# Fitting a minibinder to a greasy patch ringed by lysines

How does a small protein cover exposed hydrophobic side chains while accommodating the positive charges beside them? That is the problem posed by this site on DNA polymerase III subunit psi from Chitinophagaceae, where helices present aromatic and aliphatic groups among flexible lysines.

The target sequence, possibly a single domain of the protein: MSLDNIQLTPIVLEGLFSKSLYDLKPAGIVSFLGENRRKIAVLVRATAAMYLPEDELNFLAGILTACKLSMADIALINVEKNTGLSYTLMTDQVKAETVLLFGVDLAELSLPLQFPHYQLQHFNNQVYLSSVPLQVLQADKQEKMKLWNSLKKVFSLT

The starting binder, 63 residues forming three helices: SVEELRDELFDFLDAEAVELIPELYRLKRAADAGSPAGRRAFRRFQRKLKRKLARKRRARARQ

Modelled complex:
């Protein structure tokens, strides 16, 4: 029986042909900055950076510090560099329990839901909070305070 | 209160505020532990923060 013969496995064949496809990434791999220790996904949109420009990254780090968190606690995801990002990828790969969206609509996760900014939304044992982009927050006291009041609720920072 | 000072520091979030918020909580914990020295240090720090916030408010009002 020829089925008893050793044949090249799909893993071996993939290795042989991966160089011919080296410019193509498999869809569905989420690239993020941080260690995701607290299963907090932070979604941003930046066209000119892998994750965030330095000034916005420093500002985000300040927000996290005020919440008694660090970059190690989160997964920072730039939606411009994660094509095909979806709710399923967020749930299965990132295992996010909290999702913070800065200038990112939920429709970009293939969720047909519209949430007002700064209102906590509970869905499938997850907490969602959306906000204006980080660069808008840097310049707008009212938006910062609305965000802060919401973050105190998300992270129980009485 | 600590919460009020934290909220005011967040309103003026910058590199200084990032360092001051953790220190505020550290000194609060020491004061809550009952040490007279800890309570004095906490009150001194609160006064320092209130003066800093007043200066920041005046600077913002001139804009």
């Amino acid at each position: 029986m020829s089925l008893d013969n050793i044949q090249l496995t799909p893993i071996v064949l993939e290795g042989l042909f991966s160089k011919s496809l080296y410019d193509l990434k498999p869809a569905g791999i989420v690239s993020f900055l941080g260690e995701n220790r607290r299963k907090i996904a932070v979604l941003v949109r930046a066209t000119a950076a892998m994750y965030l420009p330095e000034d916005e990254l420093n500002f985000l780090a300040g927000i996290l510090t005020a919440c008694k968190l660090s970059m190690a606690d989160i997964a920072l995801i730039n939606v411009e560099k994660n094509t095909g990002l979806s709710y399923t990828l967020m749930t299965d790969q990132v295992k996010a329990e909290t999702v913070l969206l800065f200038g990112v609509d939920l429709a970009e996760l293939s969720l047909p839901l519209q949430f007002p900014h700064y209102q906590l939304q509970h869905f499938n044992n997850q907490v969602y909070l959306s906000s204006v982009p980080l660069q808008v927050l840097q310049a707008d006291k009212q938006e910062k305070m609305k965000l802060w009041n919401s973050l105190k609720k998300v992270f129980s920072l009485t | 209160s600590v919460e009020e000072l934290r909220d005011e520091l967040f309103d003026f979030l910058d590199a200084e505020a990032v360092e001051l918020i953790p220190e505020l909580y550290r000194l609060k914990r020491a004061a809550d532990a009952g040490s007279p020295a800890g309570r004095r240090a906490f009150r001194r720090f609160q006064r320092k923060l209130k003066r800093k916030l007043a200066r920041k408010r005046r600077a913002r009002a001139r804009q």

Nothing here is measured: the structures are computed, and so is the effect of every mutation. Each round is compared with the reference, the best design up to that point. Residues belong to the binder unless marked as the target's.

## Round 1

Q: What does p.Val18Ala do in helix 2?

A: It is expected to reduce affinity sharply. Val18 only grazes target Gly62 and Thr65, yet the alanine variant cannot be placed reliably on the target. Such light contacts do not explain the loss, though valine's extra methyl groups may support the binder's own packing.

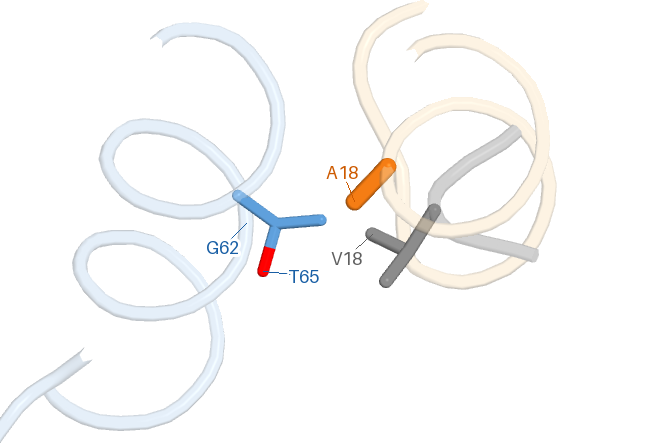
p.Val18Ala near target Gly62 and Thr65, with the old side chain gray, the new one orange and target residues blue. These views use one predicted model apiece and draw its polar contacts as dashes; some don't hold up in repeat predictions, and the text doesn't count them.

## Round 2

Q: How does p.Phe10Tyr, adding a hydroxyl in helix 1, fare?

A: Predicted affinity falls steeply. Phe10 nestles against target Ile63, Ala66, Lys144 and Trp148, whereas tyrosine yields no convincing complex. This largely nonpolar setting probably lacks the room or the hydrogen-bond partner that a hydroxyl needs.

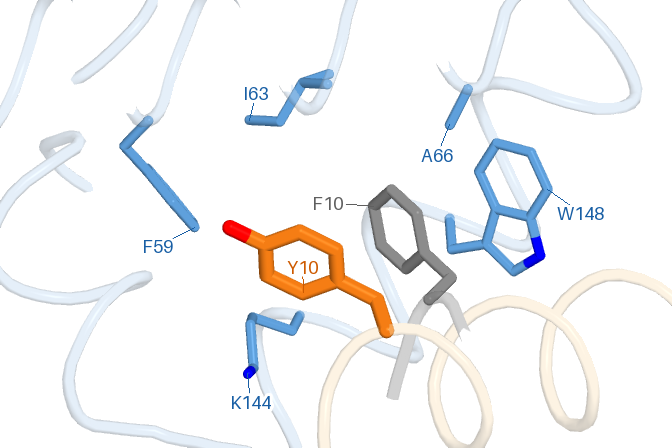
p.Phe10Tyr overlaid on the reference pose, with target Phe59, Ile63, Ala66, Lys144 and Trp148.

## Round 3

Q: What comes of p.Ile21Thr + p.Arg29Asp, both in helix 2?

A: The pair is expected to reduce affinity. Ile21 rests on target Ala66, Arg29 has no consistent target partner, and the variant's placement is uncertain. Smaller, more polar threonine may cover the alanine poorly, but this round cannot separate the two mutations.

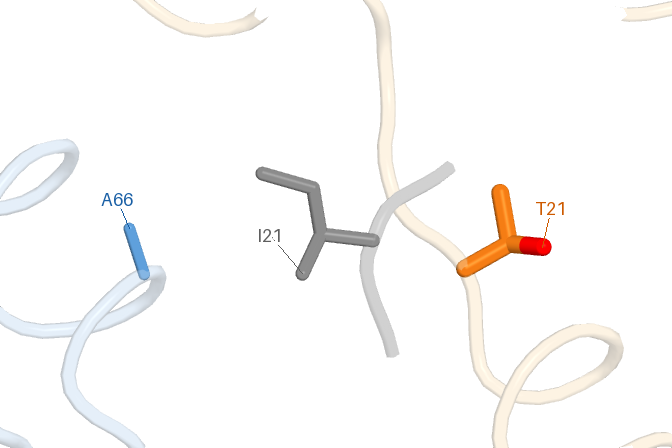
p.Ile21Thr overlaid on the reference pose beside target Ala66.

## Round 4

Q: What happens with p.Asp7Ser in helix 1?

A: A large reduction in affinity is expected. Asp7 lies against target Trp148, hydrogen-bonds to it and forms a salt bridge with target Lys152. Short, neutral serine presumably cannot serve both partners, and the model finds no dependable binding arrangement.

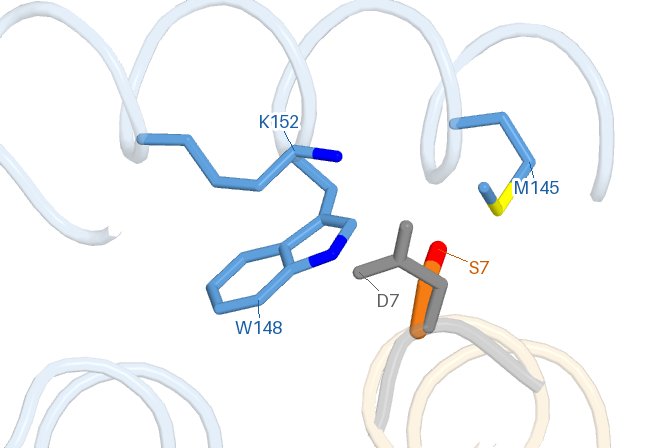
p.Asp7Ser overlaid on the reference pose, with target Met145, Trp148 and Lys152.

## Round 5

Q: How does p.Phe10Tyr + p.Arg60Glu compare with the reference?

A: It is expected to reduce affinity greatly. Arg60, in helix 3, sits near target Lys141 and Lys144, so glutamate could in principle relieve repulsion. No trustworthy complex emerges, however, and any benefit is probably masked by the tyrosine, which is damaging alone.

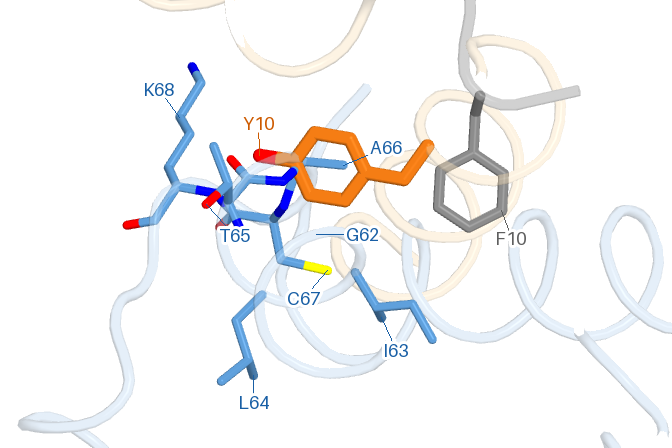
p.Phe10Tyr overlaid on the reference pose, with target residues Gly62 through Lys68.

## Round 6

Q: What does p.Arg29Asp do alone?

A: It is expected to enhance affinity greatly, and this variant becomes the reference. Neither side chain steadily touches the target, although Phe10 gains a backbone hydrogen bond with target Lys144. The cause looks indirect: reversing the charge may suit the lysine-rich site or steady the binder's fold. The result also implicates Thr21 in round 3.

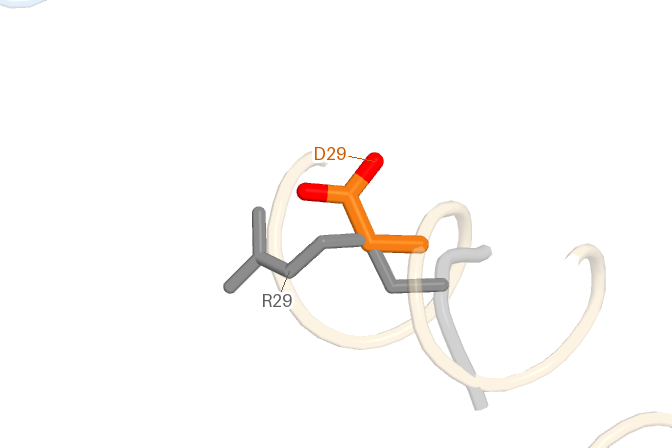
p.Arg29Asp, with no target residue near enough to draw.

## Round 7

Q: What is the effect of p.Ile21Gln?

A: Expected affinity drops markedly. Isoleucine offers hydrocarbon to the methyl group of target Ala66, while glutamine brings a polar amide and leaves the binder without a clear docking position. As with threonine, polarity seems unwelcome here.

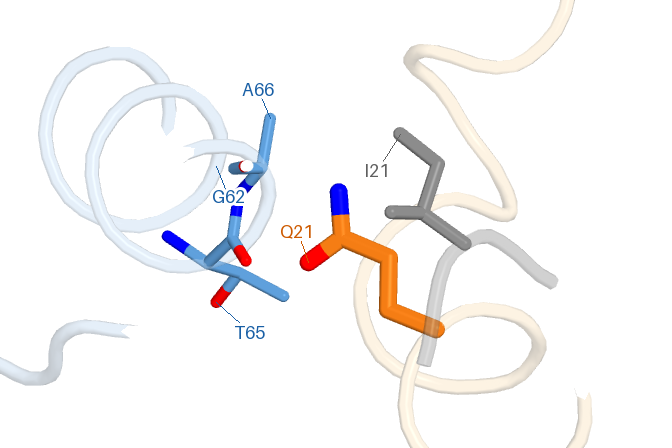
p.Ile21Gln overlaid on the reference pose, with target Gly62, Thr65 and Ala66.

## Round 8

Q: How does p.Arg6Val play out in helix 1?

A: Predicted affinity is essentially unchanged, so Arg6 stays. Arginine leans on target Trp148 and hydrogen-bonds to the backbone of target Thr158, but brings its charge close to target Lys152. Valine keeps only the tryptophan contact, so losing the bond may offset removing the repulsion.

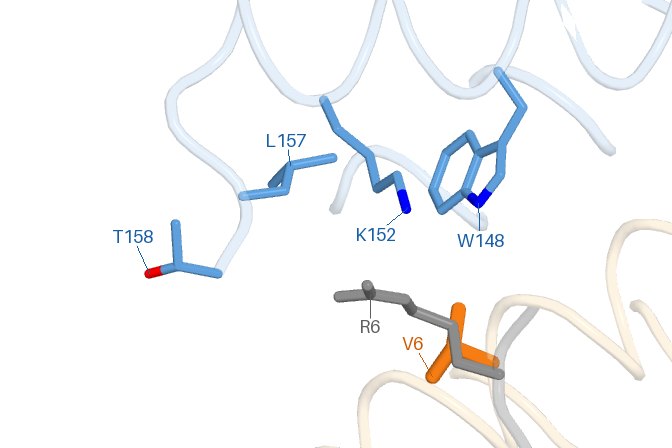
p.Arg6Val among target Trp148, Lys152, Leu157 and Thr158.

## Round 9

Q: What follows from p.Tyr25Ala in helix 2?

A: This mutation is expected to reduce affinity severely. Tyr25 hydrogen-bonds to the backbone of target Ala66 and lies along Lys68 in a target loop, which alanine hardly reaches. Phe10 also loses its backbone hydrogen bond. New contacts, from Arg6 to target Thr158 and Asp11 to target Lys144, apparently cannot replace the ring and its hydroxyl.

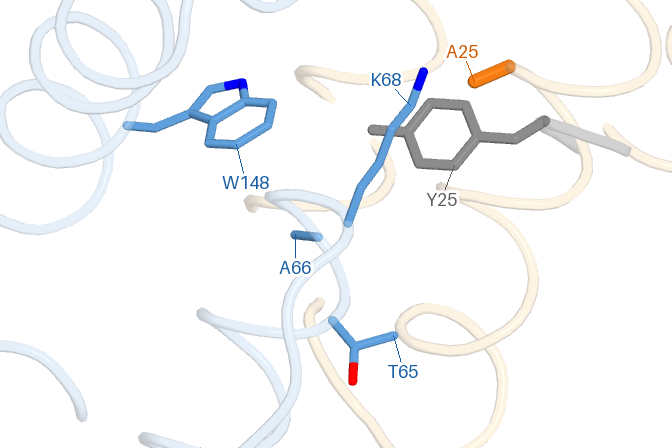
p.Tyr25Ala with target Thr65, Ala66, Lys68 and Trp148.

## Round 10

Q: What about p.Arg6Lys + p.Phe10Asn?

A: Much lower affinity is expected, with no well-defined complex. Lysine preserves the charge at position 6, while asparagine replaces the ring lodged against target Ile63 and Trp148 with a small polar group. That is the likelier cause, although neither mutation is isolated.

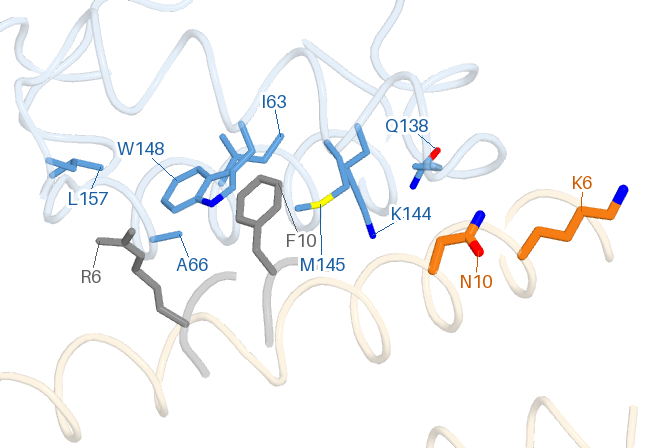
p.Arg6Lys + p.Phe10Asn overlaid on the reference pose, with target residues including Ile63, Ala66, Lys144 and Trp148.

## Round 11

Q: What does p.Phe12Trp change in helix 1?

A: It is expected to leave affinity about level and is not kept. Phe12 skims target Lys144, and tryptophan merely brushes that residue and target Lys141. The larger ring seems to add little useful contact.

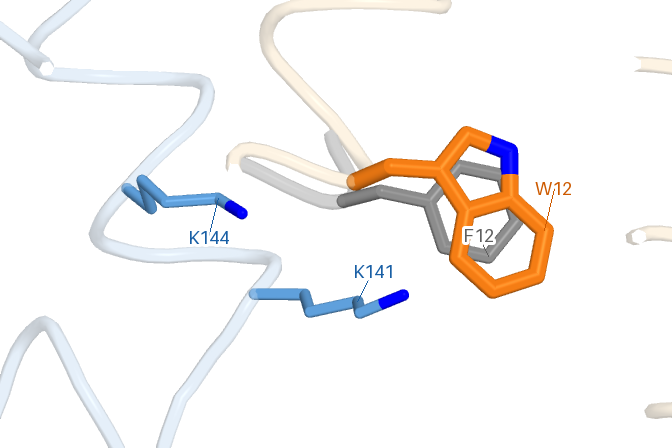
p.Phe12Trp beside target Lys141 and Lys144.

## Round 12

Q: How does the charge reversal p.Arg60Asp fare?

A: No appreciable change in affinity is expected, and Arg60 remains. A like-charge encounter with target Lys141 becomes a salt bridge, which sounds attractive. Exposed ion pairs often contribute little, though, because water competes for both partners, and that may apply here.

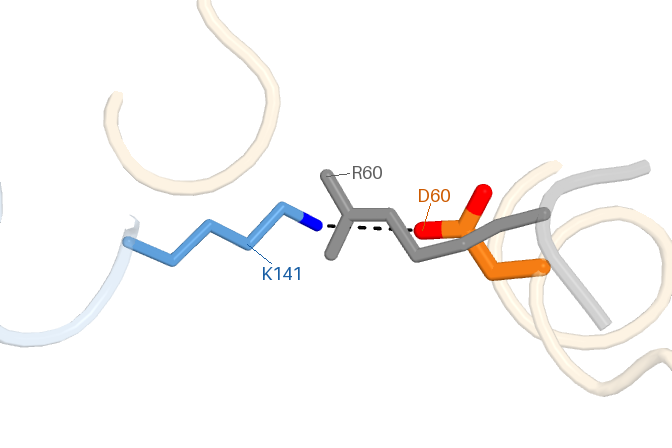
p.Arg60Asp beside target Lys141.

## Round 13

Q: What results from p.Leu13Ser, in the loop after helix 1?

A: Modelled affinity is far lower. Leu13 covers target Phe59, Gly62 and Ile63, whereas serine makes no lasting contact. Glycine's lack of a side chain leaves room on a helix surface, which leucine probably fills while shielding the hydrophobic neighbors.

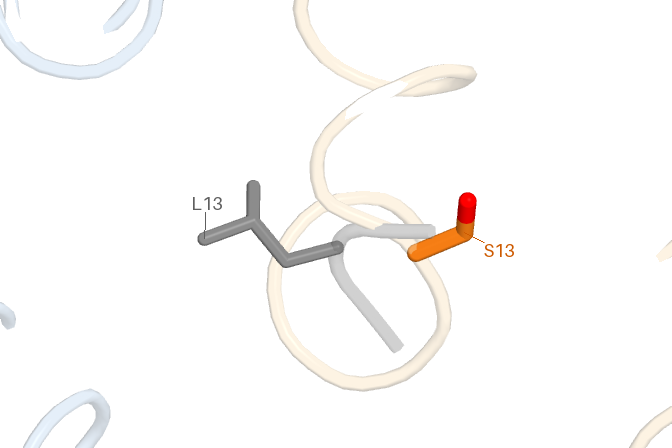
p.Leu13Ser with the old binder overlaid on the new pose and no target residue near enough to draw.

## Round 14

Q: Where does p.Phe12Gln lead?

A: It is expected to reduce affinity strongly. Both side chains only graze target Lys144, so the contacts offer no explanation. Since tryptophan is tolerated, a large aromatic group may help hold the binder itself in shape.

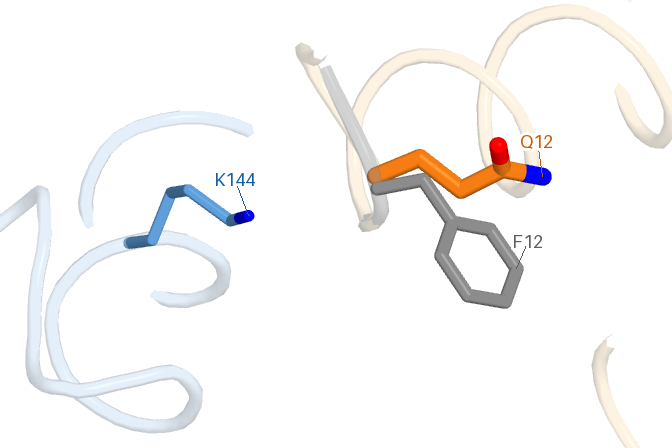
p.Phe12Gln beside target Lys144.

## Round 15

Q: What does p.Arg6Gln + p.Pro22Gln do across helices 1 and 2?

A: The pair is expected to enhance affinity, and both mutations join Asp29 in the reference. Gln6 lightly touches target Trp148 and Leu157, shedding arginine's backbone bond and its repulsion with target Lys152, which now pairs with Glu3. Gln22 rests on target Thr65 as proline does, and may suit a helix better. Tyr25 gains packing against target Ala66, while Phe10 loses its backbone bond. Neither mutation can be credited alone.

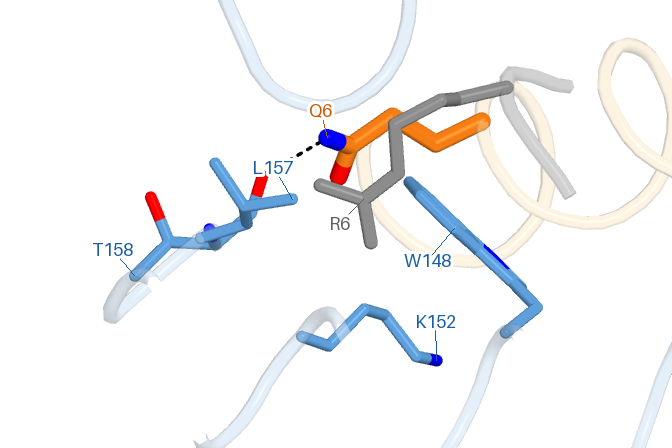
p.Arg6Gln among target Trp148, Lys152, Leu157 and Thr158.

## Round 16

Q: What is the effect of p.Ser35Thr, in a binder loop?

A: Expected affinity holds steady, and the reference stands. Neither residue consistently reaches the target, so the added methyl group probably has nothing there to act on.

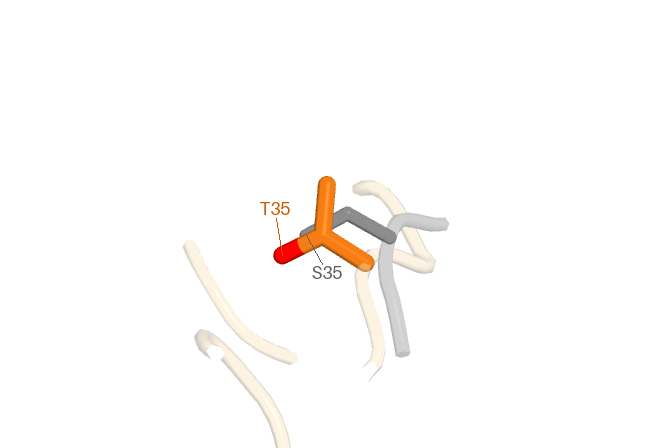
p.Ser35Thr, with no target residue near enough to draw.

## Round 17

Q: How does p.Ile21Met compare?

A: Similar affinity is predicted, so Ile21 is retained. Methionine sits against target Ala66 just as isoleucine does. Set beside the threonine and glutamine variants, this suggests that hydrophobic bulk matters more here than exact shape.

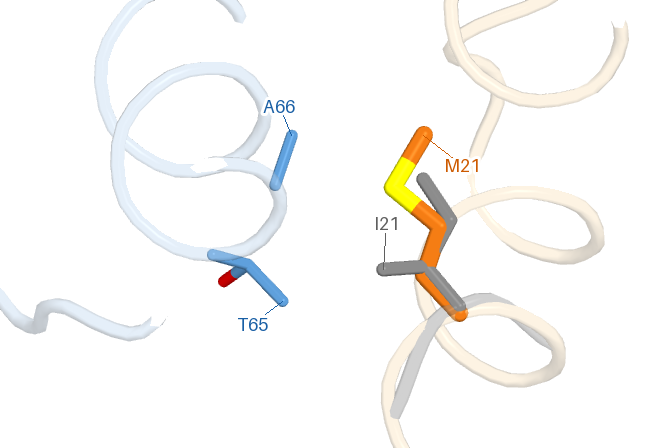
p.Ile21Met beside target Thr65 and Ala66.

## Round 18

Q: What happens with p.Gln6Met?

A: It is expected to enhance affinity and is carried forward. Where glutamine makes only glancing contact, methionine packs against target Ala66 and Trp148. Its long, nonpolar chain plausibly spans the two target helices, whereas valine in round 8 reaches only the tryptophan. Asp7 also gains contact with target Met145, Asp11 forms a salt bridge with target Lys144, and Arg60 no longer crowds target Lys141.

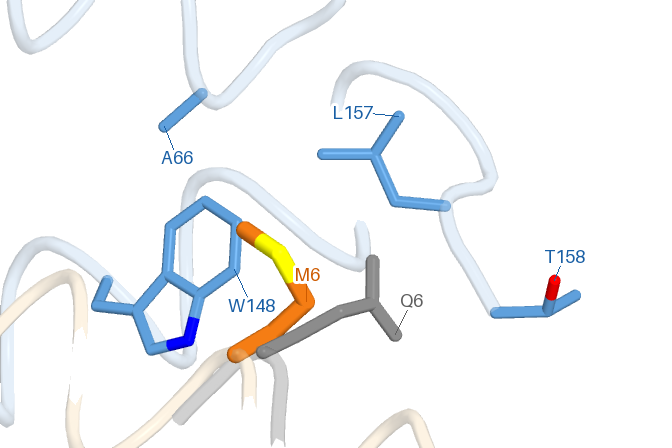
p.Gln6Met among target Ala66, Trp148, Leu157 and Thr158.

## The resulting design

The best design carries p.Arg6Met + p.Pro22Gln + p.Arg29Asp relative to the start. Its interface is modelled with confidence, and its predicted affinity is far higher.

Its sequence: SVEELMDELFDFLDAEAVELIQELYRLKDAADAGSPAGRRAFRRFQRKLKRKLARKRRARARQ

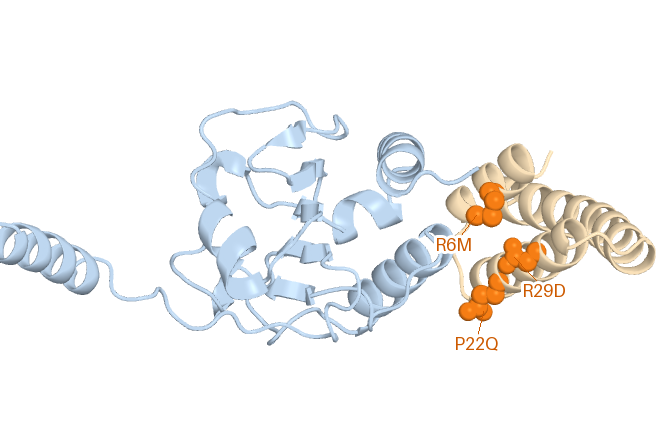
The whole complex, with the target pale blue, the binder pale orange and side chains that differ from the start as orange spheres.

## What this target wants

The predictions favor a hydrophobic center: phenylalanine at binder position 10 against target Ile63 and Trp148, leucine at 13 over target Phe59 and Gly62, and isoleucine or methionine at 21 on target Ala66. Methionine at 6 extends that surface, and tyrosine at 25 adds packing on target Lys68 and a hydrogen bond to the nearby backbone.

Around the center, they favor acidic partners for the target's lysines, notably Asp7, which engages target Lys152 and Trp148. Glu3 and Asp11 also form salt bridges, though neither is tested by mutation. Charge effects depend on location: aspartate is strongly favored at 29 without steady contact, yet makes little difference at 60 despite a salt bridge. Gln22 is supported only as part of a pair.

The predictions argue against adding a hydroxyl at 10, putting polar residues at 13 or 21, and trimming Asp7 or Tyr25. They also favor keeping valine at 18 and an aromatic ring at 12, even where those side chains seem hardly to touch the target.